The target is arsenate reductase from Polynucleobacter.

Target sequence: MITLYHNTKCKTSRDTLEILENSGEPHQVVLYLTTPPSEAELRHIIKATGGSVRDILRQKGTPFEELDLGNPQWSDEDLIGFMLQHPILMNRPIAINGNQGALCRPPEKILDLLS

Starting nanobody, numbered sequentially along the chain: QVQLQESGGGLEQPGGSLRLSCATSGVDVSGFLVGWYRQAPGKQRELVATFLGKYPPAYADFVEGRFTISRDNAKNTVYLQMNGLRPEDTAVYYCHAFRFDVELGEIDSYWGQGTQVTVSS

Folding the sequences together gives this model.
Amino acid sequence: MITLYHNTKCKTSRDTLEILENSGEPHQVVLYLTTPPSEAELRHIIKATGGSVRDILRQKGTPFEELDLGNPQWSDEDLIGFMLQHPILMNRPIAINGNQGALCRPPEKILDLLS
Amino acid sequence: QVQLQESGGGLEQPGGSLRLSCATSGVDVSGFLVGWYRQAPGKQRELVATFLGKYPPAYADFVEGRFTISRDNAKNTVYLQMNGLRPEDTAVYYCHAFRFDVELGEIDSYWGQGTQVTVSS
Repeated sequence: MITLYHNTKCKTSRDTLEILENSGEPHQVVLYLTTPPSEAELRHIIKATGGSVRDILRQKGTPFEELDLGNPQWSDEDLIGFMLQHPILMNRPIAINGNQGALCRPPEKILDLLS
Repeated sequence: QVQLQESGGGLEQPGGSLRLSCATSGVDVSGFLVGWYRQAPGKQRELVATFLGKYPPAYADFVEGRFTISRDNAKNTVYLQMNGLRPEDTAVYYCHAFRFDVELGEIDSYWGQGTQVTVSS
């Protein structure tokens, strides 16, 4: 079963959900800005999407620059802490199927997760 | 609207101490997270210290245990205690407040005007 971490105000996220709905694949949608991932959930997402925190760290439309997150001094643990406090920093949409996941930018990457 | 007023900057000698204050006010100050930033001439603004909600505060590596962020919620004031000052700490220090509105998906972000800290060489 696919879990889609979704932002309703993001066109890429809406396009990805449309592909998923049209596929007929069993799925659930998590509005991660309203129901933020737990620490364990975020670590699973990072691992499933390739293990790089910075690959799922959103810059535009977030406090990324205000918090100086581009600075290499911040460890992965620091960045996880920032993302847990500020869910807007999670890039979107992210699809998870068991231990596999992808940041679906472009939206069609969700097709790699269909069974 | 949130308003931020920094104070407590000044001229100090190496090894000296300063305590910066950031007074916060406005219609709705609850839910904002406050942090300290600095900008030296010709450099980009950089984070010094910030609260992380229920998590311990984050400090930049250059702080090296010399600075401590704290708050007095009764006074709506956030502090930066700066000990062991060095010439490279010379910068304008800003407080910054932001809040993420989960329902709107929007960020409210406000900066103070800054307070100058100068550490003589």

All structures and binding changes here are computed predictions, not laboratory measurements.

The first mutant, L52->Y in the binder's CDR2, is predicted to be deleterious relative to the starting nanobody, which serves as the reference. Neither protein can be placed reliably on the target, so no contact explains the result.

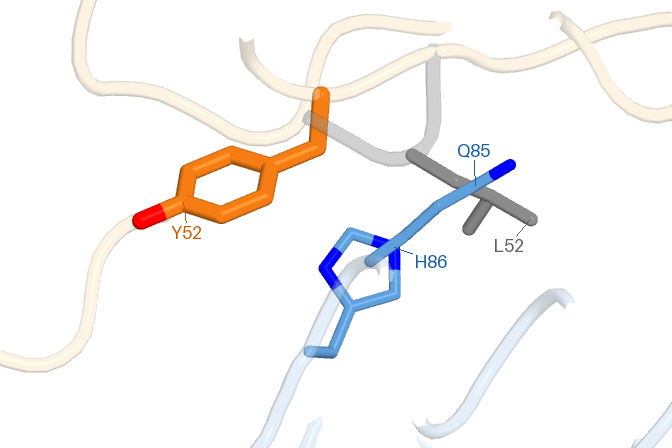
L52->Y near target Q85 and H86, with the old binder laid onto the new pose (old side chain gray, new one orange, target residues blue). Throughout, dashed lines are the polar contacts of just the one model drawn; some don't hold up in repeat predictions, and the text doesn't count them.

Combining T50->I, L52->N and G53->T in CDR2 is predicted to be neutral. The binding mode remains uncertain, and the reference stays.

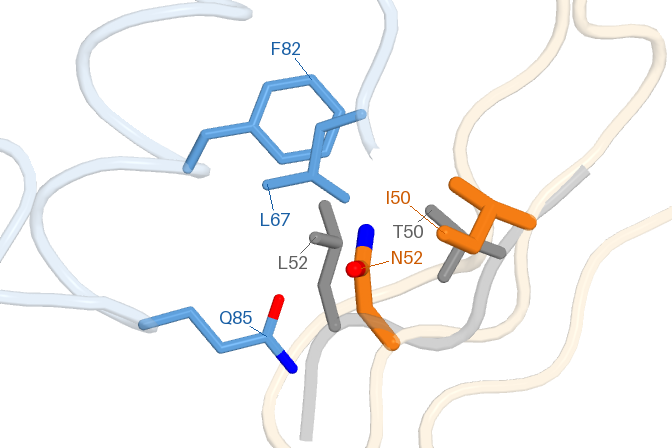
L52->N and T50->I with target L67, F82 and Q85.

T50->M is predicted to diminish binding. Methionine is longer and more hydrophobic than threonine, but there is still no dependable interface in which to judge its fit.

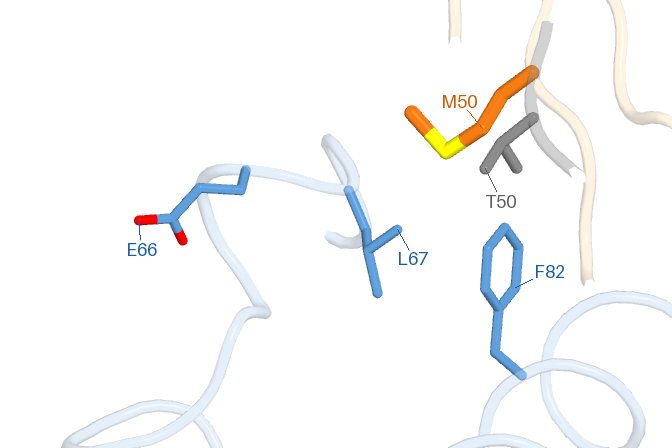
T50->M with target E66, L67 and F82.

For L52->W, the prediction is deleterious. The bulky indole leaves the nanobody's placement unresolved.

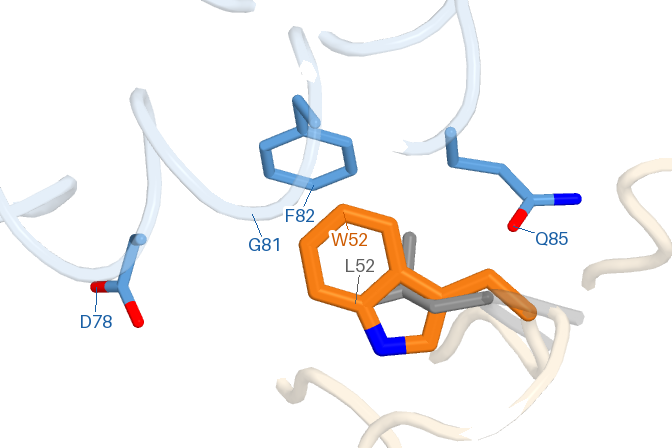
L52->W with target D78, G81, F82 and Q85.

On its own, L52->N is predicted to diminish binding. A small polar amide does no more to define the complex than the aromatic rings do.

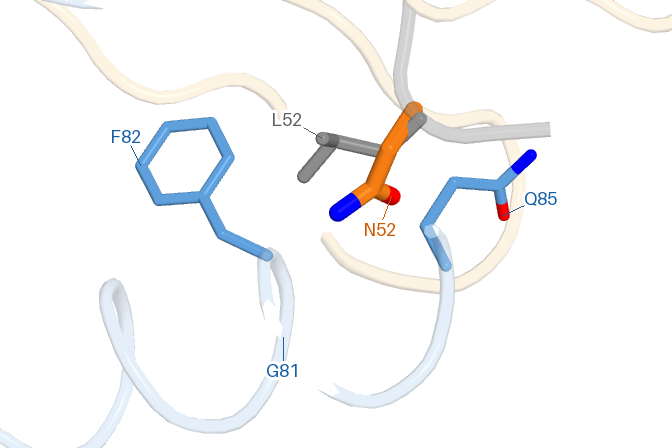
L52->N with target G81, F82 and Q85.

G105->E, in CDR3, is predicted to boost binding greatly. A well-defined complex now emerges, in which binder E105 hydrogen-bonds to target N7 and rests against target K9 and L33, all in loops. Glycine has no side chain to reach these residues, so the glutamate probably gives CDR3 an anchor, with a negative charge that suits the nearby lysine. This mutant becomes the reference.

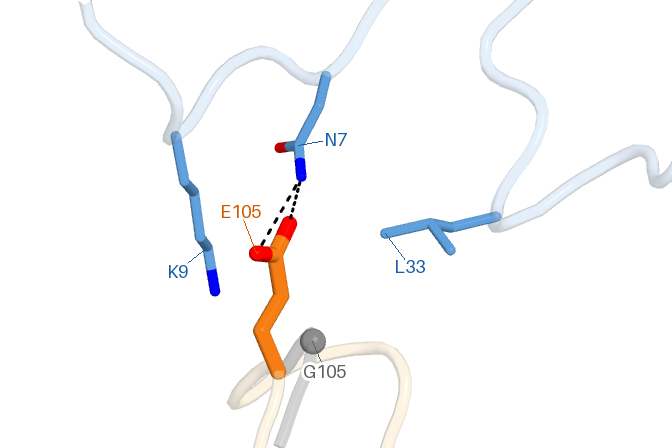
G105->E with target N7, K9 and L33.

Together, L52->G and G53->S in CDR2 and V102->M in CDR3 are predicted to be strongly deleterious. In the reference, binder L52 lies against target G81, F82 and Q85, the backbone of binder G53 hydrogen-bonds to that same Q85, and binder V102 touches target L33. The mutant has no reliable binding mode. Removing the leucine side chain is a plausible cause, but the changes cannot be separated.

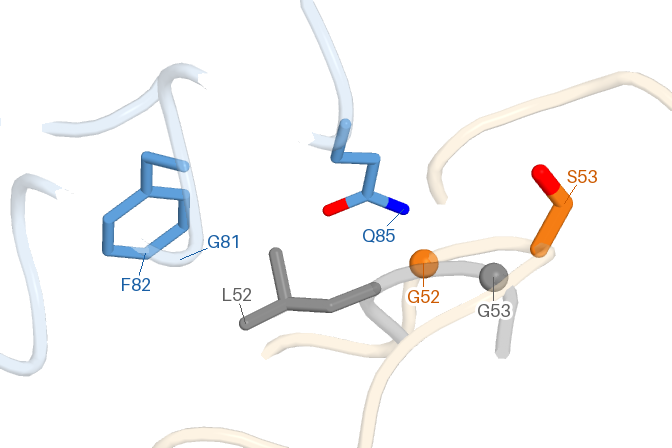
L52->G and G53->S with target G81, F82 and Q85.

A mutant with T50->V and Y55->N in CDR2 and L104->P in CDR3 is predicted to diminish binding sharply. Beforehand, binder T50 meets target F82, binder Y55 meets target L84, and binder L104 grazes target K9. Afterward, the whole placement is uncertain. The lost aromatic ring or a proline constraint beside binder E105 could each contribute.

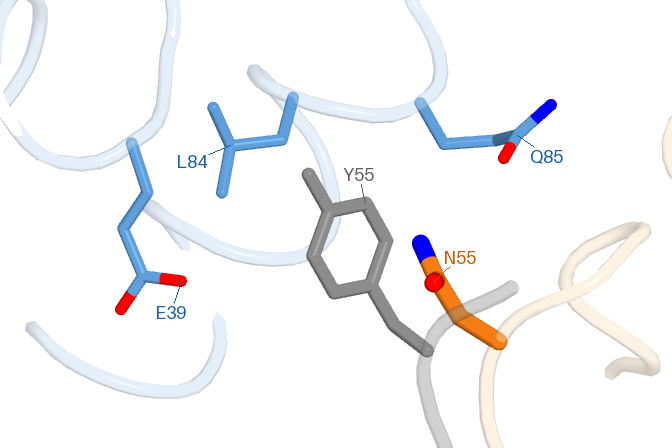
Y55->N with target E39, L84 and Q85, the mutant laid onto the earlier design's pose.

L52->Y, now made alongside E105, is predicted to be highly deleterious. The leucine's fit against target G81, F82 and Q85 gives way to an undefined complex, suggesting that this reference cannot readily accommodate the larger ring.

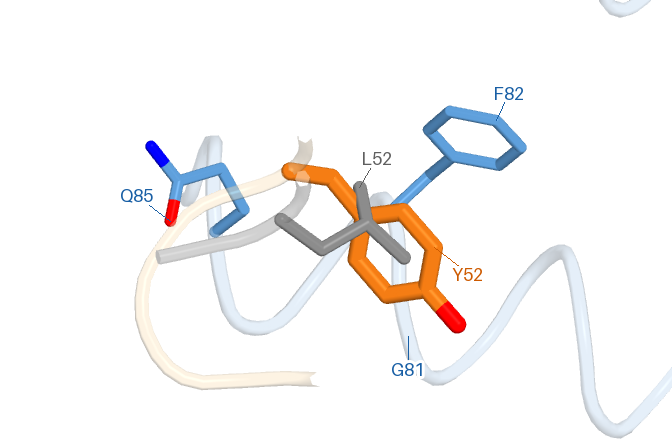
L52->Y with target G81, F82 and Q85.

The CDR2 change Y59->S is predicted to be neutral. Both side chains only brush target W74, so the ring probably contributes little. Small shifts elsewhere may offset one another: for example, binder I107 gains contact with target E66, while binder D61 approaches the like charge of target D78. The change is not kept.

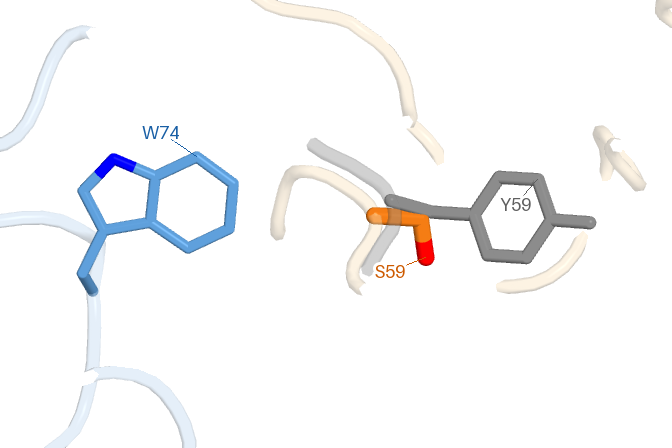
Y59->S with target W74.

With L52->V, predicted binding is essentially unchanged. The shorter valine keeps target F82 but no longer reaches G81 or Q85. Some other packing is lost too, perhaps balanced by new backbone hydrogen bonds from binder K54 to target Q85 and from binder Y59 to target Q73. The reference retains leucine.

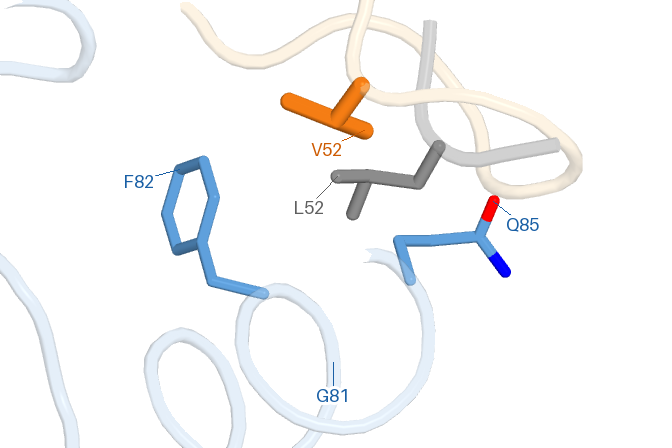
L52->V with target G81, F82 and Q85.

G53->L and A58->S in CDR2, with S109->P in CDR3, are predicted to be deleterious. Binder L53 preserves the backbone hydrogen bond to target Q85 and adds packing there, while binder position 109 skims target E66 either way. Binder A58 touches target W74 and F82, but serine keeps only W74. A hydroxyl may suit this aromatic patch less well than a methyl, though the mutant does not isolate that effect.

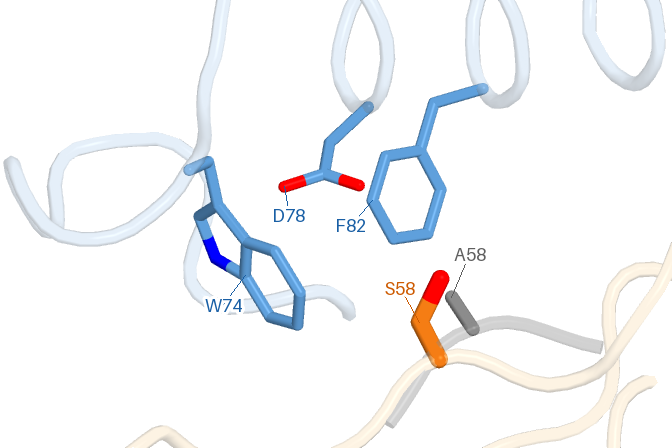
A58->S with target W74, D78 and F82.

In the binder's CDR1, L33->T is predicted to be beneficial. Leucine leans on target Q85 and H86, whereas threonine contacts only H86. A smaller, more polar side chain is probably a better neighbor for these polar residues, even though it touches less. This mutant, carrying T33 and E105, is the new reference.

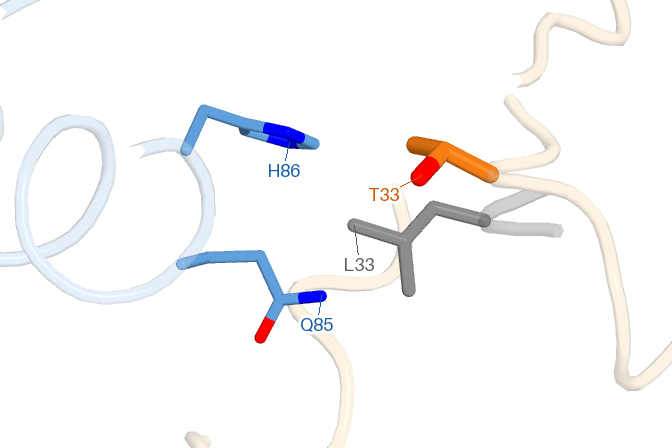
Binder L33->T with target Q85 and H86.

Making D28->A in CDR1 with L52->Y and Y55->R in CDR2 is predicted to diminish binding. Binder position 28 has no stable contact in either form. Binder Y52 adds target G81 to the leucine's current partners, F82 and Q85, while binder position 55 trades target L84 for G81. Giving up the tyrosine's packing on a hydrophobic residue may be costly, but no single change can be blamed.

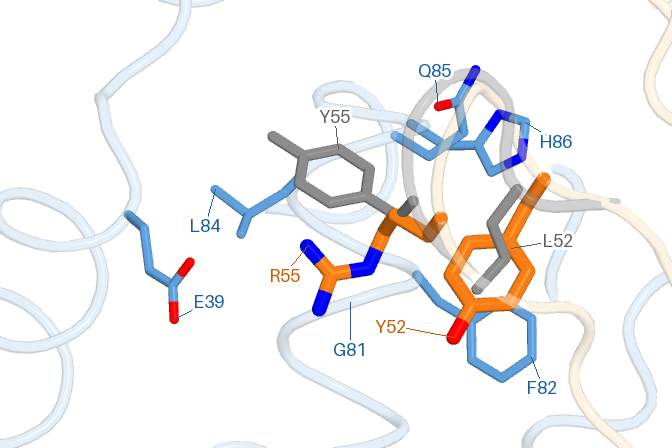
L52->Y and Y55->R with target E39, G81, F82, L84, Q85 and H86.

The CDR3 changes F100->S, V102->G and L104->Q are predicted to be deleterious as a set. Binder position 100 still contacts target I88, and position 104 still grazes target K9, but glycine at 102 scarcely reaches target L33. The loss of nonpolar surface seems to outweigh gains elsewhere, including a hydrogen bond from binder T33 to target H86.

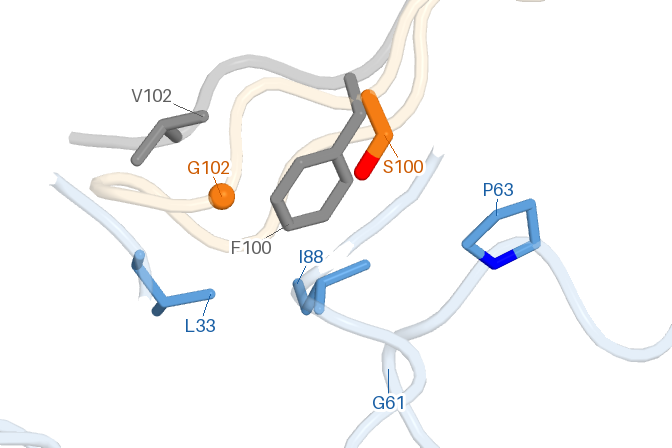
F100->S and V102->G with target L33, G61, P63 and I88.

G53->R is predicted to diminish binding. In this reference the glycine makes only glancing contact with target Q85, whereas arginine lies against it and forms a backbone hydrogen bond. These added contacts do not explain the decline.

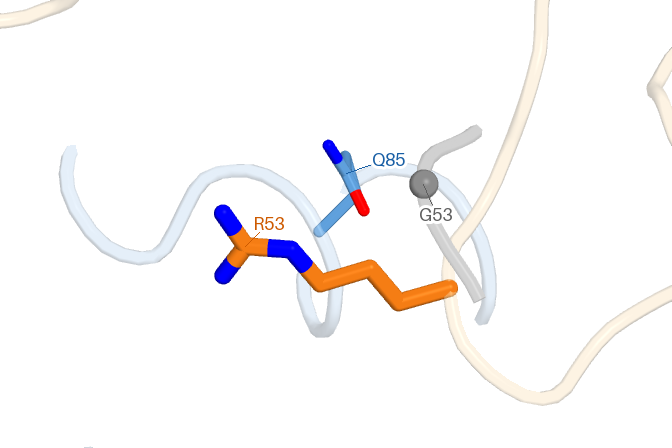
G53->R with target Q85.

The prediction for A58->F is deleterious. Phenylalanine keeps target W74 and F82 and also reaches the acidic D78, while binder D61 loses contact with target Q73. The ring may be too large for a site that alanine already fits, nudging the adjacent framework away.

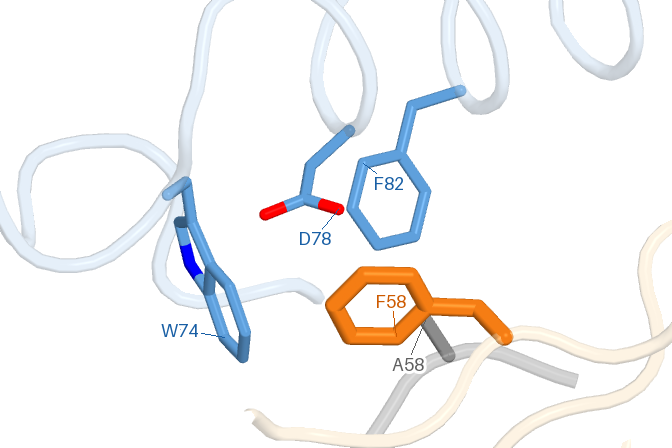
A58->F with target W74, D78 and F82.

L52->Y in CDR2, joined by F100->V and I107->V in CDR3, is predicted to boost binding. Binder Y52 sits against target Q85 and H86, where leucine meets F82 and Q85. Binder V100 keeps target I88 and adds P63, and binder V107 preserves the isoleucine's contacts with target T62, P63 and E66. Nearby, binder T33 now hydrogen-bonds to target H86, and binder T50 gains target L67. Since L52->Y alone is predicted to be deleterious in earlier references, the smaller CDR3 residues, perhaps with T33, may let the nanobody settle so that the ring fits. All three changes are kept, and the credit belongs to the combination.

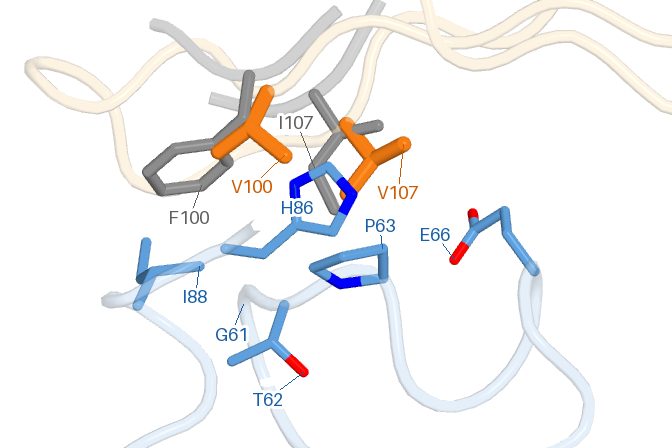
I107->V and F100->V with target G61, T62, P63, E66, H86 and I88.

The best design overall carries L33->T, L52->Y, F100->V, G105->E and I107->V. It has a confidently modelled interface and is predicted to bind far better than the starting nanobody.

Final sequence: QVQLQESGGGLEQPGGSLRLSCATSGVDVSGFTVGWYRQAPGKQRELVATFYGKYPPAYADFVEGRFTISRDNAKNTVYLQMNGLRPEDTAVYYCHAFRVDVELEEVDSYWGQGTQVTVSS

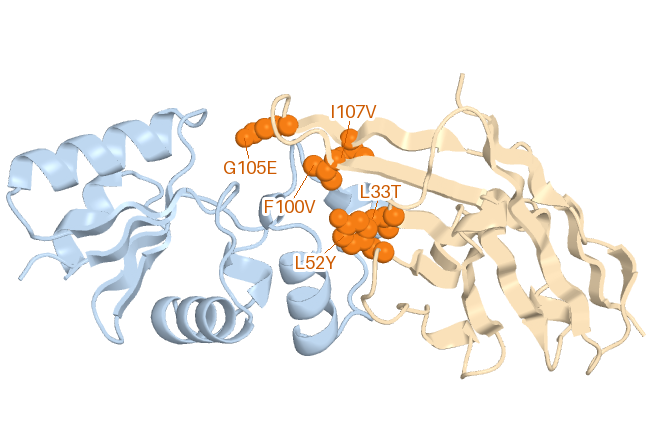
The final complex, with the target pale blue, the binder pale orange and side chains that differ from the start as orange spheres.

Against this target, the predictions favor above all a glutamate at binder position 105. In the final model it hydrogen-bonds to target N7 and forms a salt bridge with target R58, while binder E103 pairs with target K9. Around these acids, nonpolar CDR3 side chains are favored: F98, V100 and V107 cluster on target P63, and V102 covers target L33.

Along target F82, Q85 and H86, the predictions favor a small polar threonine at binder position 33, with T50 and Y55 retained and a compact alanine at 58 against target W74 and F82. Binder position 52 depends on its surroundings: leucine and valine perform alike where compared, while tyrosine is favored only in the design that also has T33, V100 and V107. Binder position 59 tolerates serine.

The predictions argue against bulky residues at binder positions 53 and 58 and, less certainly because the changes come in groups, against trimming positions 52, 100 and 102 to glycine or serine. Added contacts alone are a poor guide here, since predicted binding appears to depend more on side chains whose size and polarity match their site.